# Designing a minibinder against a Streptomyces UvrD-like helicase family protein

The target, possibly one domain of the full protein: MARTRGCPIRLTGTQSIATEVGALDRPDAVLCRTNVGAMAEVMRLLAVGCRVALTRSGQQLAQLALAARDLKDGRRTAHPELLLFPDWGELQDYAAYDPAGRDLQPFVDLVDTHGPDAILAAVDQLTDQAHAEVTVSTAHSAKGREWPTVQIGNDFPPPNDTSQLDNQGRPVPEPVSDADARLAYVAVTRARRHLDLGGLAWIDNHPAT

The starting binder, 65 residues long: RTYSVDNEDFSGTIEVDESSGSLPPNQTINGYRAIFLLFDEGSGVLILRNEKDDSDRRAVRLVEQ

In silico complex, binder last:
Amino acid sequence: MARTRGCPIRLTGTQSIATEVGALDRPDAVLCRTNVGAMAEVMRLLAVGCRVALTRSGQQLAQLALAARDLKDGRRTAHPELLLFPDWGELQDYAAYDPAGRDLQPFVDLVDTHGPDAILAAVDQLTDQAHAEVTVSTAHSAKGREWPTVQIGNDFPPPNDTSQLDNQGRPVPEPVSDADARLAYVAVTRARRHLDLGGLAWIDNHPAT
Amino acid sequence: RTYSVDNEDFSGTIEVDESSGSLPPNQTINGYRAIFLLFDEGSGVLILRNEKDDSDRRAVRLVEQ
Repeated sequence: MARTRGCPIRLTGTQSIATEVGALDRPDAVLCRTNVGAMAEVMRLLAVGCRVALTRSGQQLAQLALAARDLKDGRRTAHPELLLFPDWGELQDYAAYDPAGRDLQPFVDLVDTHGPDAILAAVDQLTDQAHAEVTVSTAHSAKGREWPTVQIGNDFPPPNDTSQLDNQGRPVPEPVSDADARLAYVAVTRARRHLDLGGLAWIDNHPAT
Repeated sequence: RTYSVDNEDFSGTIEVDESSGSLPPNQTINGYRAIFLLFDEGSGVLILRNEKDDSDRRAVRLVEQ
């Protein structure tokens, strides 16, 4: 019951207001699936002049970028994930053609796009959350937090297609995996007022969910 | 299983197939069509689209009825 007019209303905290869904130019937070995806968003936001925080330290990615620079300069690296590669080209080939290396492809793409020095500079430019205009996080690190406006990053891929066709001859996609659904649920529930689906926008066209 | 949506702008119920996490078709709440369900261990969020304005979309949490 509301007080003055009787309120209370109470704020039923549970969905007193539905979250709006739509594009955001300047979200309070950008939530990504992976640390590399988060760094890509950091670099994008820094390039347009935003002050950016990352909820986890960028140090792990800085160490990978240093290792990538060594490999591109013709030196081997001591970094545990990359120490077996004699040069950058061998790492690129592993990521592109070996199924076991698929998880490295996003990092290779980030380095090939920007260069290792730009990644290192981006880590150095990060601010703390109190001084940031935008916070970037993975969905995992965002659990238990929330922001008024949230944009989802571009690293939540749609499910693969099955061999089945719908009545219009279009491939029927697999259901979203339990693991991916769990991460997406955490990410989209971090928005209090406005959610930009971003890289999850494919769900608008996912048949029968 | 039936879940409810209850907030300032929305009130109603939807059916969810908990064994598959799927959303039976053609459900609506207050003129919004339910188009996608994200379901995680008894909790869910539903994406709704206004039947009269494709650009008006909302996300609402499900509450067990």

All structures and outcomes described here are computed predictions, and none has been measured.

The site combines a helical surface, including target Y185 and V188, with a strand carrying target T19 and V21. In the starting design, binder L38 and V45 rest on the helix, while binder R57 and A59, in strand 7, form backbone hydrogen bonds with the target strand. Every mutation is in the binder, and each design is built from and compared with the best design so far.

## The margins of the interface

Design 1 changes G to Q at position 21 in strand 3, with I to M at position 35 and L to Y at position 37 in strand 5. Only I35 reaches the target, grazing D204 and T209. The predicted verdict on binding is steady. Q21 gains contact with target A181 while M35 loses touch, and the starting design stays.

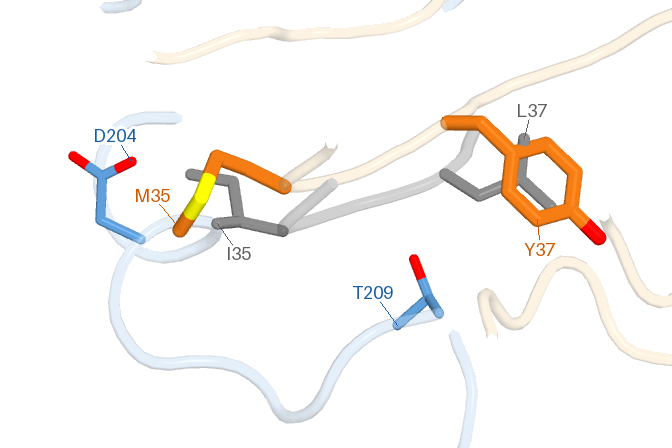
I to M at position 35 and L to Y at position 37, with old side chains gray, new ones orange, and target D204 and T209 blue. These views use one predicted model apiece and draw its polar contacts as dashes; only those that persist from model to model count as bonds in the text.

Design 2 alters loops: E to A at position 8, S to T at position 19 and N to D at position 30. E8 brushes target Q15, S16 and I17, and the others have no stable contact. In the prediction, this set matches the starting design and is dropped. A8 still skims target Q15 and S16, so little seems to change at the interface.

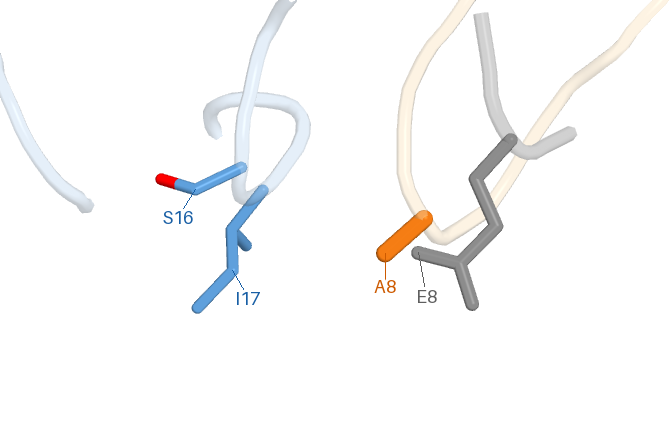
E to A at position 8, beside target S16 and I17.

## Strand 7 and the helical surface

Design 3 changes E to V at position 8 and A to L at position 59, replacing that lightly touching glutamate and the alanine whose backbone pairs with target T19. Introduce both and what you get is a predicted improvement in binding, making this the best design so far.

The pose shifts. V8 lies against target S16 and forms a backbone hydrogen bond with it, L59 keeps its pairing and reaches target V188, and binder I47 meets target L197. Better nonpolar packing and the added bond may both help, but this design cannot separate them.

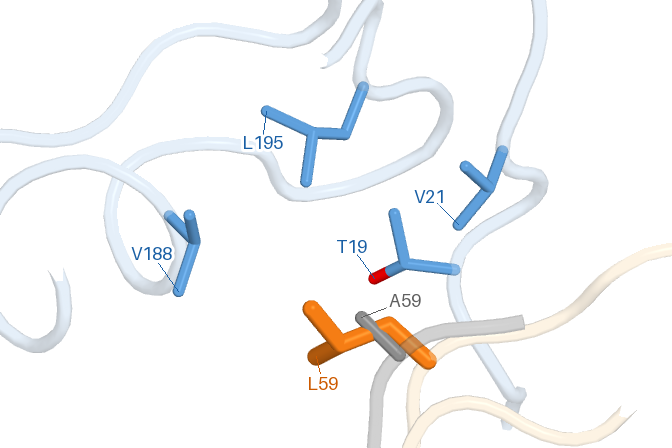
A to L at position 59, among target T19, V21, V188 and L195.

Design 4 changes R to E at position 57. The arginine pairs with and rests against target V21, and forms a salt bridge with target D204. The mutation is expected to leave binding about as is, and is not kept. E57 retains the V21 contacts but puts a negative charge near D204. In the shifted pose, binder R49 takes over the salt bridge, which may compensate.

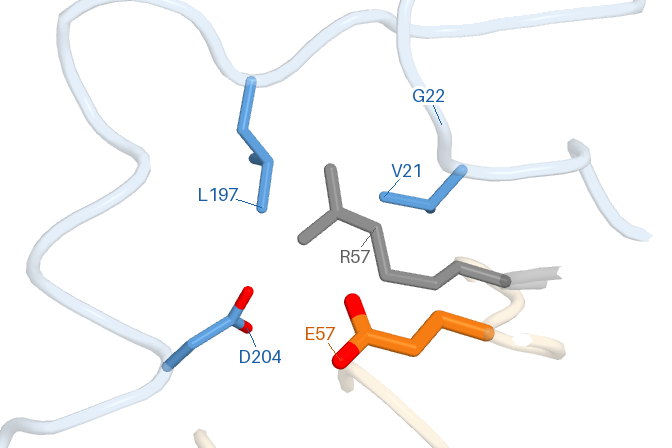
R to E at position 57, with target V21, G22, L197 and D204.

Design 5 changes V to H at position 45 in strand 6, where valine sits against target Y185. Predicted affinity falls far below that of the best design so far, so valine stays. No reliable pose emerges to show new contacts. A larger, polar ring probably fits poorly against this nonpolar part of the helix.

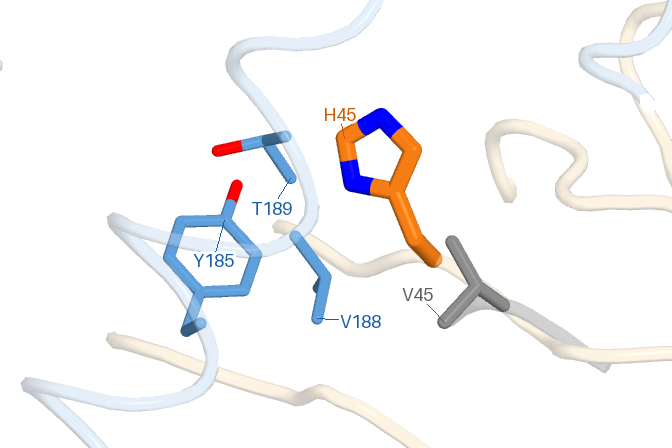
V to H at position 45, with target Y185, V188 and T189.

Design 6 changes D to S at position 6 in strand 1 and L to T at position 59. D6 grazes target Q15, while L59 engages target T19 and V188. The pair weakens modelled binding and is discarded. S6 has no stable contact, and T59 keeps the backbone bond but loses V188. The pose shifts, and binder V8 loses its bond to target S16. Threonine's hydroxyl may suit these nonpolar surroundings poorly, though either mutation could be responsible.

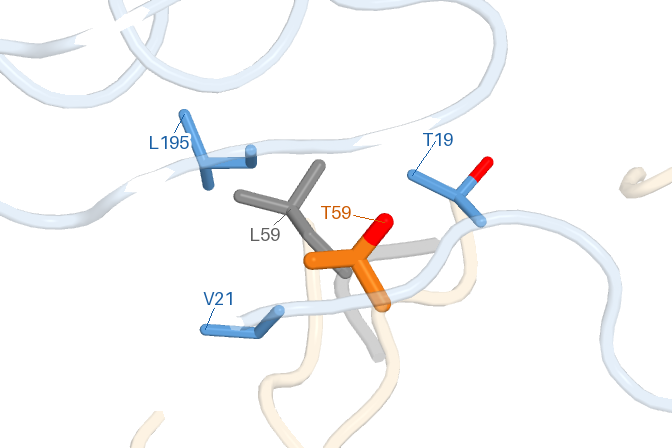
L to T at position 59, with the old binder laid onto the new pose near target T19, V21 and L195.

Design 7 changes I to N at position 35, which lightly touches target D204. The computed verdict is steady binding, and isoleucine stays. N35 hydrogen-bonds to D204, but such a bond may do little more than replace one with water.

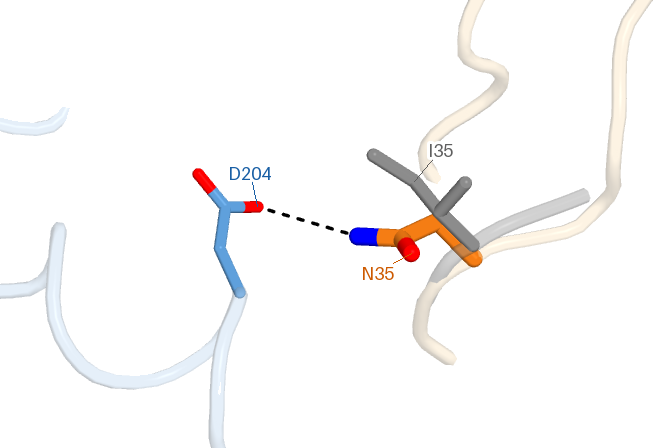
I to N at position 35, beside target D204.

Design 8 changes S to R at position 43 in strand 6 and L to A at position 59. S43 leans on target Y185, and L59 contacts target T19 and V188. This set is predicted to match the best design so far, which stands. R43 still meets Y185. A59 keeps the backbone bond and loses V188, but the pose shifts so that binder L38 and V45 cover that residue. Leucine thus appears dispensable, at least alongside R43.

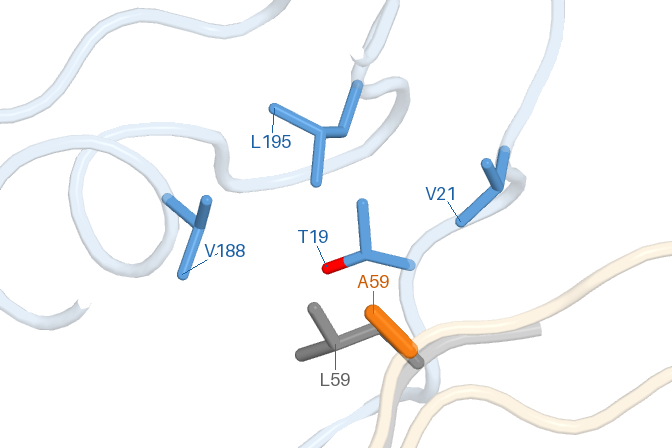
L to A at position 59, among target T19, V21, V188 and L195.

Design 9 changes L to H at position 59, again removing the leucine that meets target T19 and V188. What you get is a steep decline in predicted binding, so leucine stays. The complex cannot be placed with confidence. Together with the alanine and threonine designs, this suggests that polarity is tolerated less well here than reduced size.

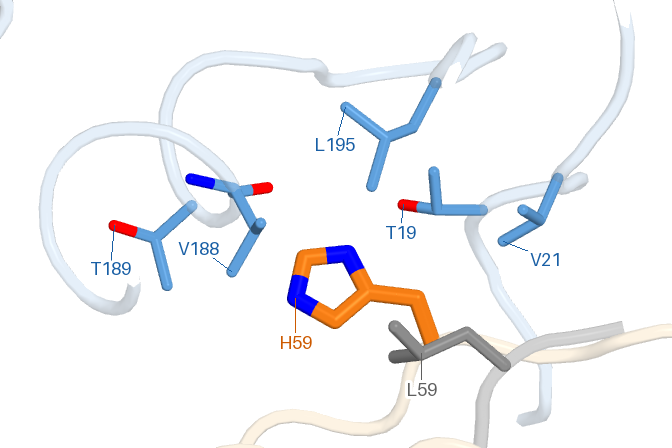
L to H at position 59, with target T19, V21, V188, T189 and L195.

Design 10 changes V to F at position 60, the strand 7 residue resting on target A18. This is expected to weaken binding greatly, and it is dropped. With no dependable pose, contacts cannot explain the loss, though the ring may simply be too bulky.

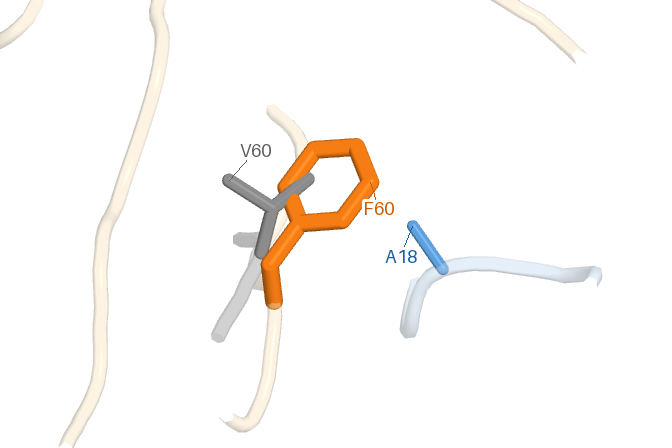
V to F at position 60, beside target A18.

## The target's N-terminal strand and adjoining loop

Design 11 changes V to Y at position 8, where valine touches target S16 and bonds to its backbone. Predicted affinity is level with the best design so far, and valine stays. In a shifted pose, Y8 lies against target I17 instead, and binder D9 bonds to the backbone of target A18, perhaps offsetting the losses.

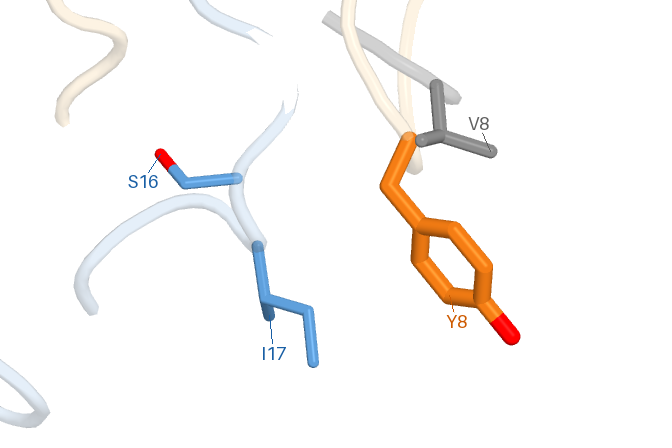
V to Y at position 8, with target S16 and I17.

Design 12 changes V to H at position 8, replacing the same partner of target S16. It leaves computed binding essentially unchanged and is not kept. H8 rests against target Q15 and I17. This loop position seems to accept varied side chains, so design 3 probably does not depend on valine specifically.

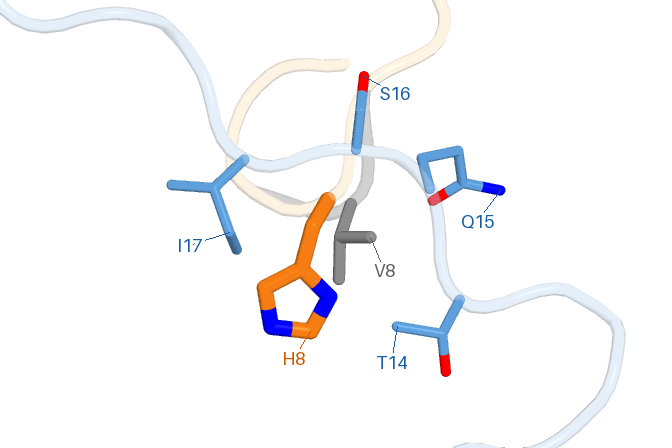
V to H at position 8, with target T14, Q15, S16 and I17.

Design 13 changes S to L at position 4 in strand 1, plus N to S at position 7 and P to V at position 24 in loops. Only N7 has a stable contact, with target A18. The predicted verdict is improved binding, and all three mutations carry forward.

The pose shifts, and L4 lies against target P8 and R10 while its backbone bonds to target I9 and L11. Binder R1 and T2 also engage target I9. S7 merely grazes target G13, V24 has no stable contact, and binder V8 loses its bond to target S16. The new strand pairing plausibly explains the gain, but no single mutation can be credited.

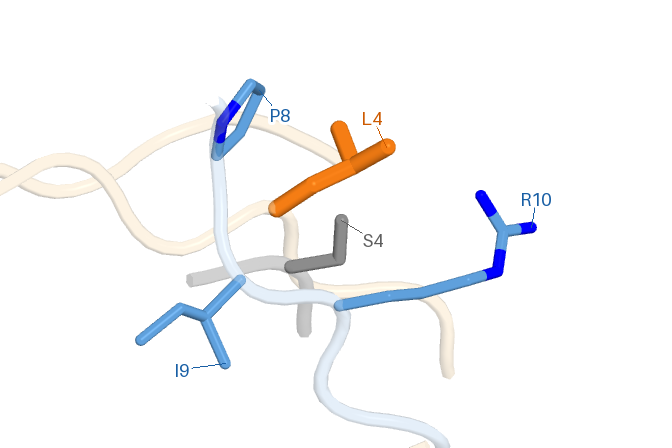
S to L at position 4, with the old binder laid onto the new pose near target P8, I9 and R10.

## Strand 6 beside target Y185

Design 14 changes S to A at position 43, which sits against target Y185. It matches the best design so far in the prediction, and serine stays. A43 keeps the contact, suggesting that the hydroxyl contributes little.

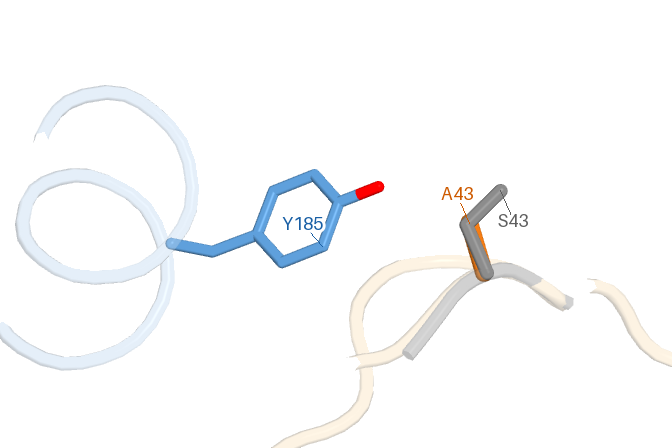
S to A at position 43, beside target Y185.

Design 15 changes S to N at position 43, at the same contact with target Y185. Introduce it and you get no real shift in predicted binding, so serine again stays. N43 also meets the ring, as alanine and arginine do, so this position probably has room to spare.

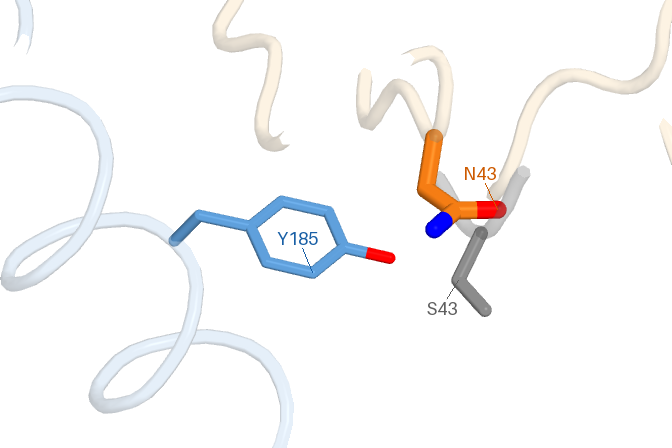
S to N at position 43, beside target Y185.

Design 16 changes G to A at position 44, where glycine only skims target Y185. The mutation is expected to improve binding, and it is kept. A44 touches Y185 just as lightly, while binder I47 regains a contact with target L197 lost in design 13. The local contacts do not explain the gain. Alanine may steady the strand, since its backbone is less flexible than glycine's.

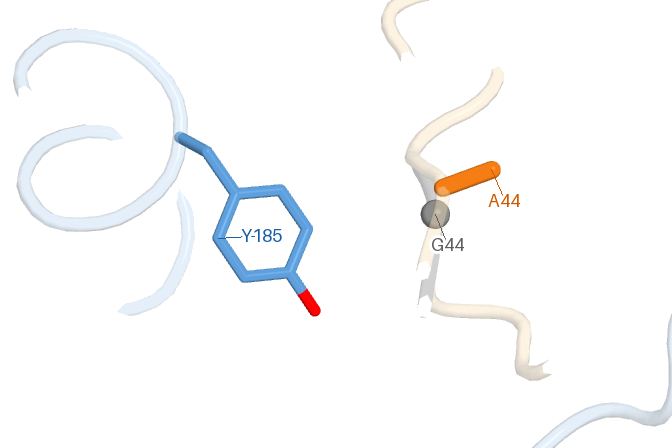
G to A at position 44, beside target Y185.

## The whole interface

Design 16 is the best overall, with predicted binding far better than at the start. It carries S to L at position 4, N to S at position 7, E to V at position 8, P to V at position 24, G to A at position 44 and A to L at position 59.

Its sequence is: RTYLVDSVDFSGTIEVDESSGSLVPNQTINGYRAIFLLFDEGSAVLILRNEKDDSDRRLVRLVEQ

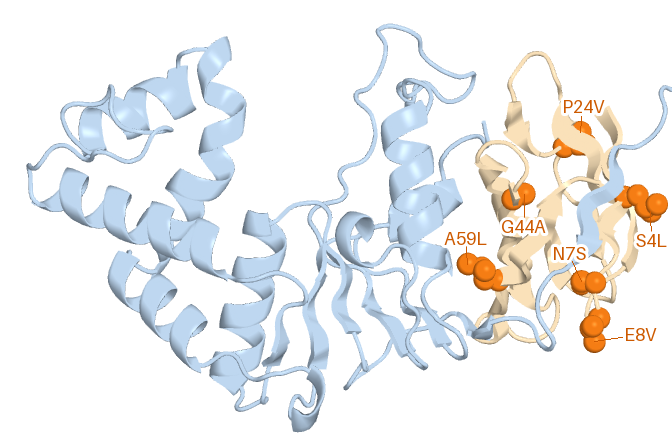
The final complex, with the target pale blue, the binder pale orange and side chains that differ from the start as orange spheres.

The predictions favor a binder that pairs its strands with the target's backbone. Binder T2, L4 and D6 bond along target I9 to G13, and binder R57, L59, R61, V63 and Q65 bond to target V21, T19, T14, T12 and R10, respectively. Leucine at position 4 is supported only together with its companion mutations.

They also favor nonpolar cover for target Y185, V188, L197 and I203, supplied by binder F36, L38, V45, I47 and L59. In the binder, that means compact valines at positions 45 and 60, leucine or possibly alanine at 59, and alanine over glycine at 44. Positions 8, 35, 43 and 57 tolerate the replacements tried. The choices to avoid, by these predictions, are histidine at 45 or 59, phenylalanine at 60, and possibly threonine at 59.